# Designing a minibinder against a Toprim domain protein

An arginine, long, flexible and positively charged, sits on a helix of our target, a Toprim domain-containing protein from Candidatus Thorarchaeota. What should a binder place nearby?

Target: MKKKNMDSLRRKEELHRTPEIKQMKTQKLQNNERALLDILQSLDSKYENLIIVVEGKRDFSVLRNLGVKAPIIKTQSRLPRYRIVEKIVDKAGEKGIVLILTDYDQEGIEICRYLERELELSGVKTLQGVRGRIRKLMANWRCIEEFVSLLERSDSPEASHHQS

Starting binder: QQLSRKQLTELGEFIFALLIRALRQNNPARFNALFGGSSSRVAQYRRMQRFQRRFLRAFIAAARNEELTEDDLLAIFEAALAEAEDDDDDDQ

Here is the predicted structure of the unmutated complex.
């Protein structure tokens, strides 16, 4: 029970096992999953100057496959964290609104706290409520790349056929 | 005291953010005088980072061996702001 499994390193193994379970089911979206898909697919129309921040390129790819078109900045970089903040501030300008979608594991939450603090200092608005609602709708998922499961459902017509 | 240097840094960053939010909300004219004249958003952010760095240095030094009162924190914050005003030409 105390075995955390370490969890950041073993996240790939749990992710692999978790998607396998989800992929075996050609089911309809559950209520929380439908709400999650709805939020993700409405981001571009609801927030005119949206910027999204994710950790890596798999997260980037999943959001693009779900049809999200907002600019996406990745935190995985050789740059120090303050330079990532500078990129976000520069991209946001006067009217930008930032949604932080780093993973919901310990490391991703720490990165999110850092970014929220630094962006607030610069007067850049962050969508903390939206991040929180997404977390609740994710149920047992912790990683953004797990959203690929939403593309594999029988009642996700737009997402299941998006091939760009 | 019992907090590590990393924990003190994180606590100091949190406290600094609260103090800046309070300054912006309660005295926007002063906030704008301190940060609003920059030529770019990035320059404004870099000025804010200099304030934060000065605050953190003083906070960690003061908090190492005792608990700080609210008045202590405000004094450290005000000192950091005063030093940053003197360092306006520190910009490269």
């Amino acid at each position: 029970m105390k075995k955390k499994n370490m969890d950041s390193l073993r996240r790939k193994e749990e992710l692999h096992r978790t998607p396998e379970i989800k992929q075996m089911k050609t089911q309809k979206l559950q209520n929380n999953e439908r709400a999650l898909l709805d939020i993700l697919q409405s981001l571009d129309s609801k927030y005119e100057n949206l910027i999204i921040v994710v950790e890596g390129k798999r997260d980037f790819s999943v959001l693009r496959n779900l049809g999200v078109k907002a600019p996406i900045i990745k935190t995985q970089s050789r740059l120090p964290r303050y330079r990532i903040v500078e990129k976000i501030v520069d991209k946001a300008g006067e009217k930008g609104i930032v949604l932080i979608l780093t993973d919901y594991d310990q490391e991703g939450i720490e990165i999110c706290r850092y970014l929220e603090r630094e962006l607030e200092l610069s007067g850049v608005k962050t969508l903390q409520g939206v991040r929180g609602r997404i977390r609740k709708l994710m149920a047992n998922w912790r990683c953004i790349e797990e959203f690929v499961s939403l593309l594999e459902r029988s009642d996700s017509p737009e997402a299941s056929h998006h091939q760009s | 005291q019992q907090l590590s240097r990393k924990q003190l840094t994180e606590l100091g960053e949190f406290i600094f953010a609260l103090l800046i939010r309070a300054l912006r909300q309660n005295n926007p004219a002063r906030f704008n005088a301190l940060f609003g004249g920059s030529s770019s958003r990035v320059a404004q952010y870099r000025r804010m980072q200099r304030f934060q760095r000065r605050f953190l240095r003083a906070f960690i030094a003061a908090a190492r061996n005792e608990e700080l009162t609210e008045d202590d924190l405000l004094a450290i914050f005000e000192a950091a702001l005063a030093e940053a005003e003197d360092d306006d030409d520190d910009d490269q």

All structures and binding changes here are computed by a model, not measured. The 92-residue starting binder has no reliably predicted position on the target. Each trial swaps binder residues in the best design so far.

## Trial 1: R24L

Problem: Binder Arg24, on helix 1, has no established contacts. What does hydrophobic leucine do here?

Solution: The swap is computed to be unfavorable. The binder remains unplaced, so contacts offer no explanation.

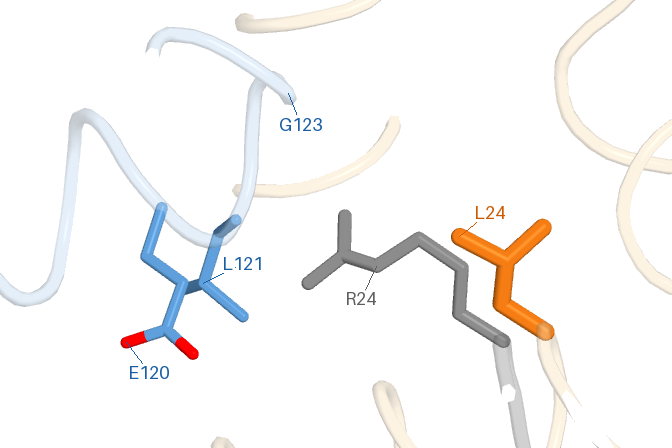
R24L near target Glu120, Leu121 and Gly123, with the old side chain gray, the new orange and the target blue. Dashes in these pictures mark polar contacts in a single prediction; the text counts only contacts that most of the models share.

## Trial 2: R21K+Y45R

Problem: Neither binder Arg21 (helix 1) nor Tyr45 (helix 3) has known partners. How do lysine and arginine compare?

Solution: Together they are computed to be unfavorable. No dependable complex emerges, and neither swap can be singled out.

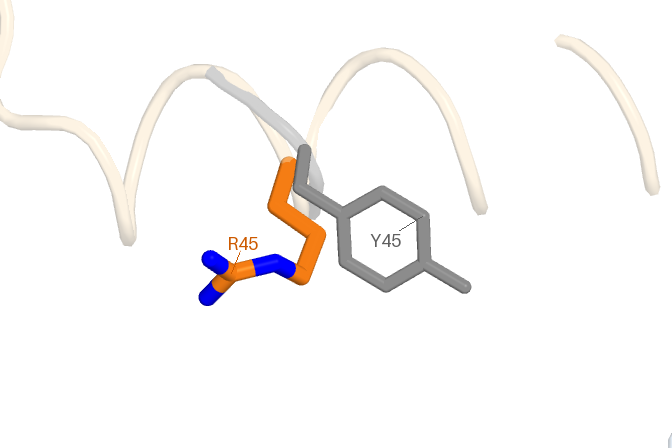
Y45R in overlay, with no target residue close enough to draw.

## Trial 3: R21E

Problem: What happens if binder Arg21, still without defined contacts, reverses its charge?

Solution: Glutamate is computed to be unfavorable. With the docking uncertain, so is the reason.

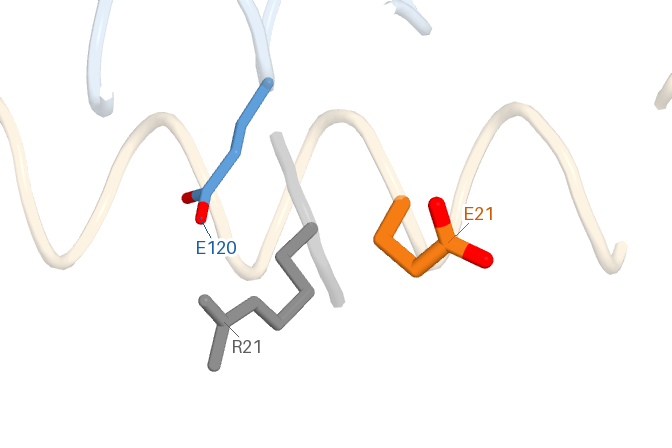
R21E near target Glu120.

## Trial 4: R24Y+Y45N

Problem: Binder Arg24 and Tyr45 lack assigned partners. What if the first gains a ring and the second loses one?

Solution: The computed effect is unfavorable, again with no trustworthy placement to interpret.

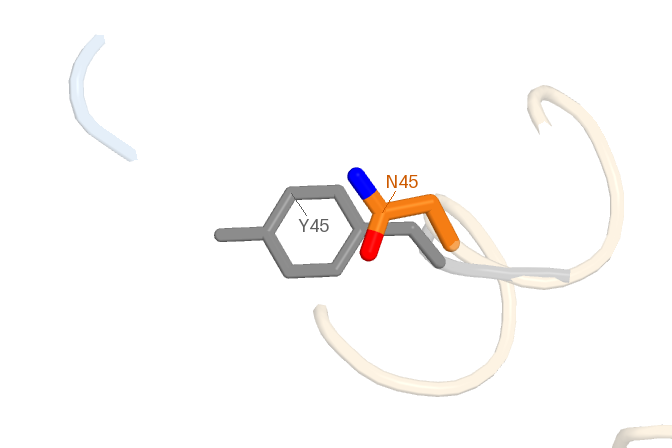
Y45N in overlay, with no target residue close enough to draw.

## Trial 5: Y45S

Problem: Binder Tyr45 has no known contacts. How does serine, a hydroxyl without the ring, compare?

Solution: It is computed to be unfavorable and leaves the docking unresolved. The starting design stays.

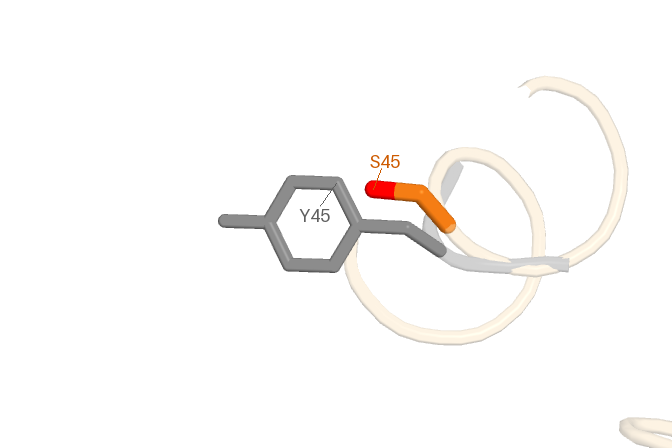
Y45S in overlay, with no target residue close enough to draw.

## Trial 6: A17T+R41K

Problem: Binder Ala17 (helix 1) and Arg41 (helix 3) have no established contacts. What follows from enlarging one and shortening the other?

Solution: The pair is computed to be favorable and is carried forward. The binder now docks convincingly. Thr17 rests against target Arg117, while Lys41 lies against target Val89, Gly93 and Glu94 and hydrogen-bonds to the Ser122 backbone. A foothold on each helix may settle the orientation, though the credit cannot be divided.

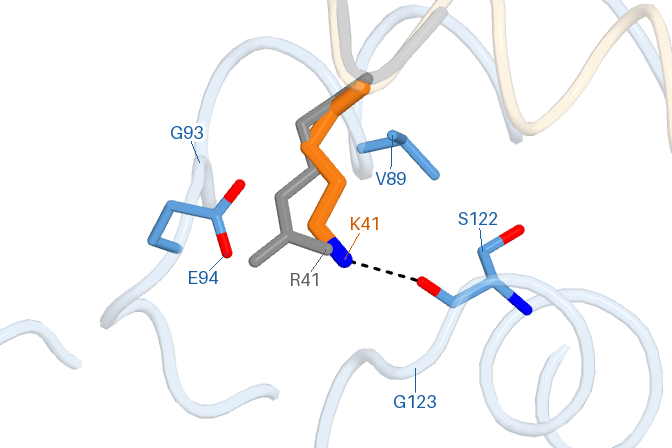
R41K among target Val89, Gly93, Glu94, Ser122 and Gly123.

## Trial 7: E13K

Problem: Binder Glu13, on helix 1, lies against target Arg117 and forms a salt bridge with it. What does lysine do?

Solution: This swap is computed to be strongly unfavorable, and the docking becomes unreliable. In this design, Glu13 may supply a needed acidic partner for Arg117.

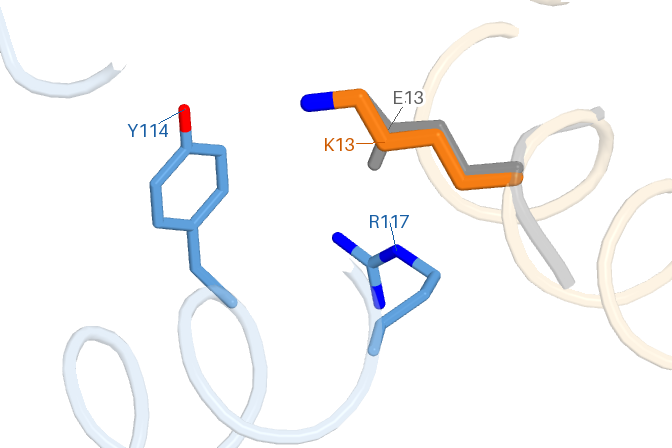
E13K overlaid on the earlier complex, near target Tyr114 and Arg117.

## Trial 8: E13M+K41E

Problem: Binder Glu13 pairs with target Arg117, and binder Lys41 meets target Val89, Gly93, Glu94 and Ser122. How do methionine and glutamate fare?

Solution: They are computed to be unfavorable, and the binder loses its defined position. Methionine cannot form the salt bridge, and Glu41 could repel target Glu94. Either might be responsible.

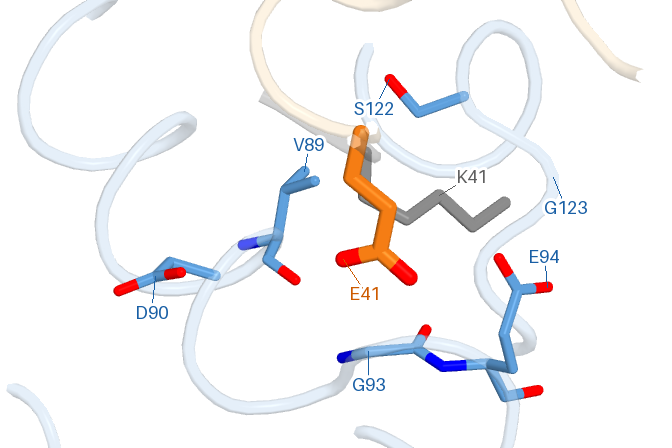
K41E overlaid on the earlier complex, near target Val89, Asp90, Glu94 and Ser122.

## Trial 9: K6A+F14D

Problem: Binder Lys6 and Phe14, on helix 1, make no lasting target contact. What do alanine and aspartate change?

Solution: The pair is computed to be about neutral and is not kept. Asp14 gains a salt bridge to target Arg117, but binder Gln52 loses its hydrogen bond to target Glu118. Gain and loss may cancel.

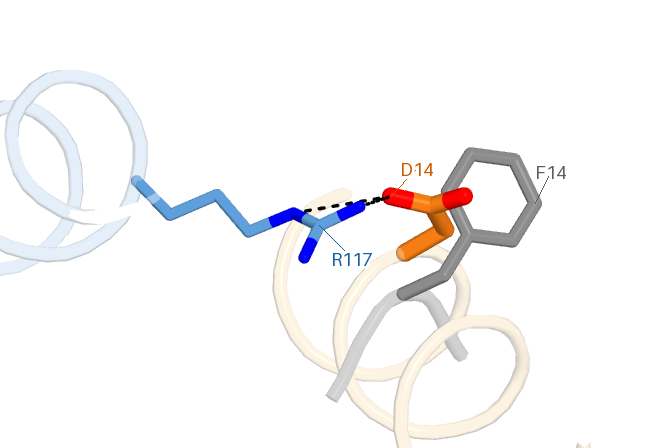
F14D near target Arg117.

## Trial 10: M48L+F77L

Problem: Binder Met48 (helix 3) presses on target Leu121, while binder Phe77 (helix 4) has no steady partner. What if both become leucine?

Solution: Predicted binding hardly changes, and neither swap is kept. Leu48 still meets Leu121, so either hydrophobic side chain seems to fit. Leu77 gains no contact, and the Gln52 bond again disappears.

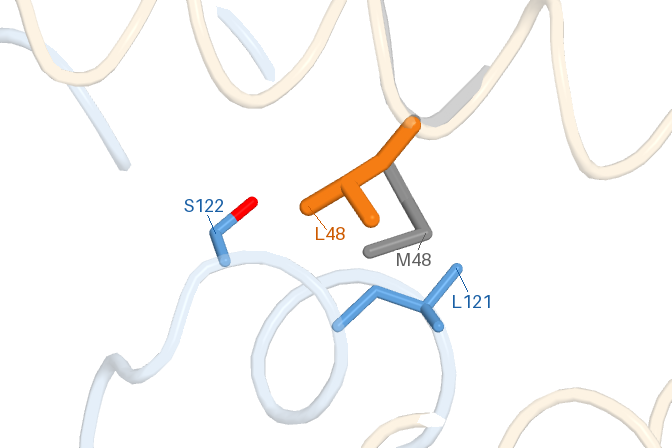
M48L near target Leu121 and Ser122.

## Trial 11: T69S

Problem: Binder Thr69 sits in a loop without lasting target contact. Does its methyl group matter?

Solution: Removing it is computed to be about neutral, probably because serine also stays off the interface. Threonine remains.

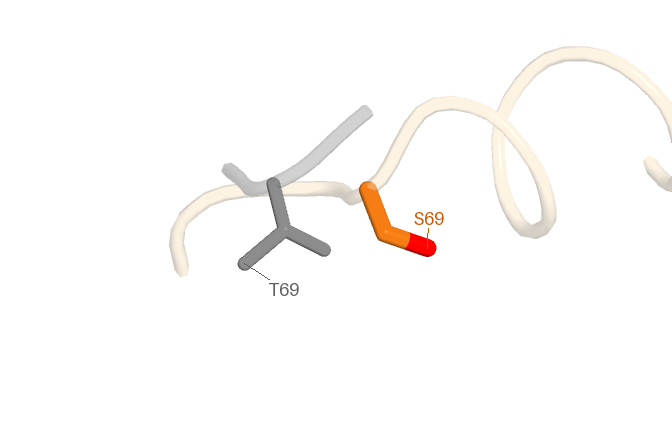
T69S, with no target residue close enough to draw.

## Trial 12: Y45R+M48L

Problem: Binder Tyr45 lies against target Val85, Glu86 and Glu118, hydrogen-bonding to the last, and binder Met48 touches target Leu121. How do arginine and leucine compare?

Solution: The combination is computed to be strongly unfavorable, with no dependable docking. Since Leu48 was tolerated in trial 10, suspicion falls on losing the tyrosine.

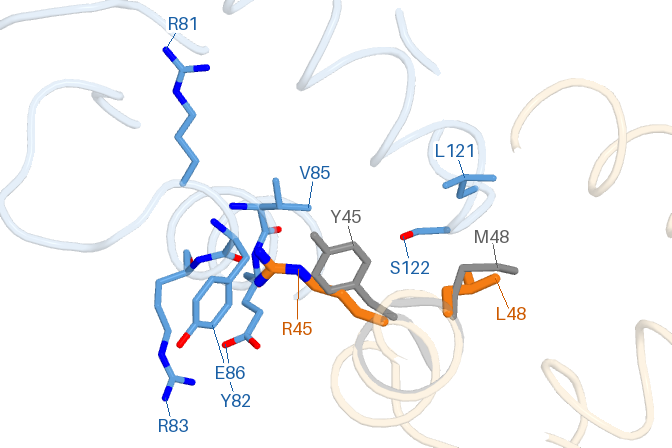
Y45R+M48L overlaid on the earlier complex, near target Tyr82, Val85, Glu86 and Leu121.

## Trial 13: F14D+M48L

Problem: Binder Phe14 has no steady partner, and Met48 touches target Leu121. What do aspartate and leucine do together?

Solution: This pairing is computed to be favorable and is carried forward. Asp14 forms a salt bridge with target Arg117 and Leu48 meets Leu121, although the Gln52 bond is lost. Both swaps appeared earlier in neutral pairs, and the contacts do not explain the difference.

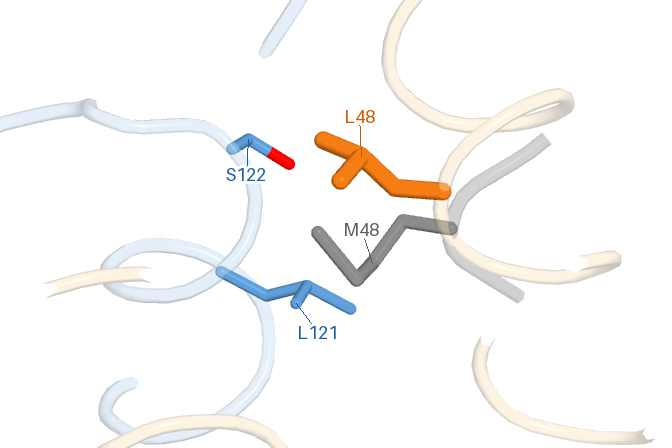
M48L beside target Leu121 and Ser122.

## Trial 14: R24L+Y45E

Problem: Binder Arg24 hydrogen-bonds to the backbone of target Glu120 and Leu121, and binder Tyr45 covers target Val85, Glu86 and Glu118. What about leucine and glutamate?

Solution: Their computed effect is strongly unfavorable, and the placement turns uncertain. Leucine's side chain cannot donate hydrogen bonds, and Glu45 would face two acids. Both could contribute.

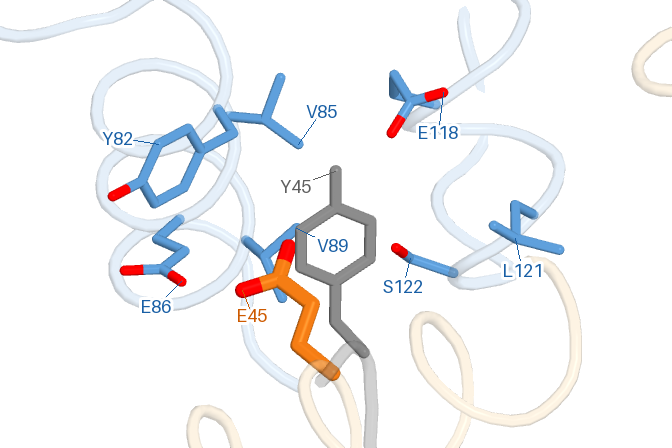
Y45E overlaid on the earlier complex, near target Val85, Glu86 and Glu118.

## Trial 15: E13K

Problem: Binder Glu13 still touches target Arg117 and forms a salt bridge with it. What does lysine do with Asp14 and Leu48 present?

Solution: Here the swap is computed to be strongly favorable, and it is kept. Lys13 lies against Arg117 despite their like charges, and binder Glu10 gains a salt bridge and a backbone hydrogen bond to that arginine. Asp14, absent in trial 7, may free position 13 from supplying the acid, letting Glu10 engage.

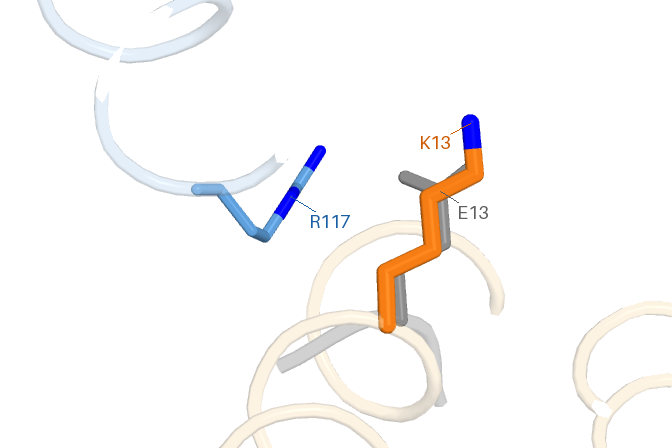
E13K beside target Arg117.

## Trial 16: Y45R

Problem: Binder Tyr45 still covers target Val85, Glu86 and Glu118, hydrogen-bonding to Glu118. What does arginine alone do among these acids?

Solution: It is computed to be strongly unfavorable, and reliable docking is lost. Complementary charge apparently cannot replace the ring's packing and the hydroxyl's bond. Tyrosine stays.

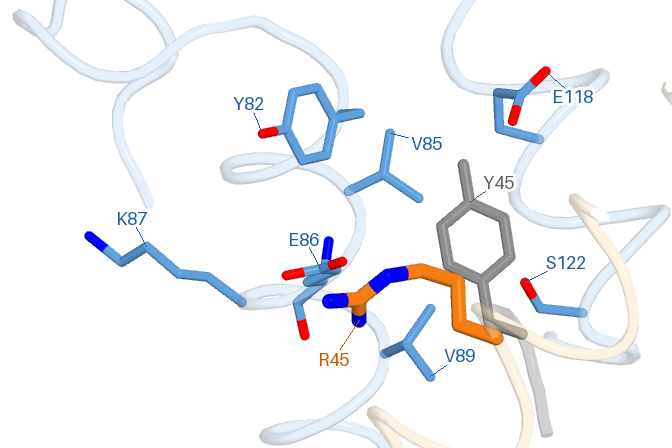
Y45R overlaid on the earlier complex, near target Val85, Glu86 and Glu118.

## What this target wants

The best design comes from trial 15 and carries E13K+F14D+A17T+R41K+M48L. It has a confidently modelled interface and is predicted to bind far better than the start.

Final binder: QQLSRKQLTELGKDIFTLLIRALRQNNPARFNALFGGSSSKVAQYRRLQRFQRRFLRAFIAAARNEELTEDDLLAIFEAALAEAEDDDDDDQ

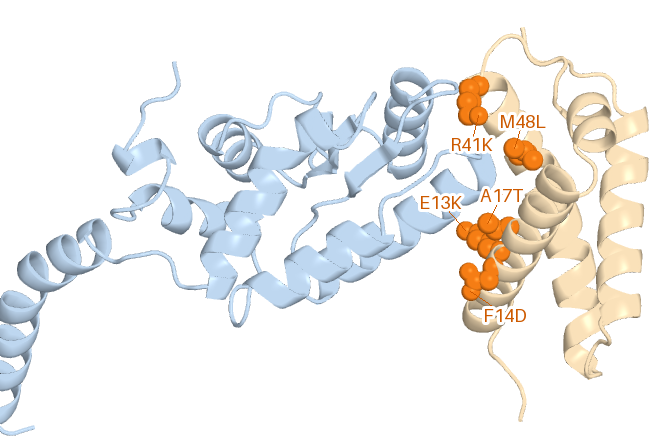
The final complex, with the target pale blue, the binder pale orange and changed side chains as orange spheres.

On binder helix 1, the predictions favor acidic partners for target Arg117, supplied by Glu10 and Asp14, with Lys13 and Thr17 packed alongside. Binder Arg21 pairs with target Glu120, and binder Arg24 hydrogen-bonds to the target Leu121 backbone. The side chain of Leu121 draws mostly hydrophobic company from binder Phe16, Thr17, Ile20 and Leu48.

On helix 3, they favor tyrosine at 45, against target Val85, Glu86 and Glu118, and lysine at 41, reaching target Glu94 and the Ser122 backbone. Binder Val42 packs against target Glu86, Val89 and Asp90, and binder Arg46 pairs with Glu86. Neither was varied.

The predictions argue against replacing binder Tyr45, removing Arg24, or putting acids at 21 or 41, though some of that evidence comes from paired swaps or undocked designs. They favor lysine at 13 only in the design that already has Asp14 and Leu48, so judge that charge together with its neighbors.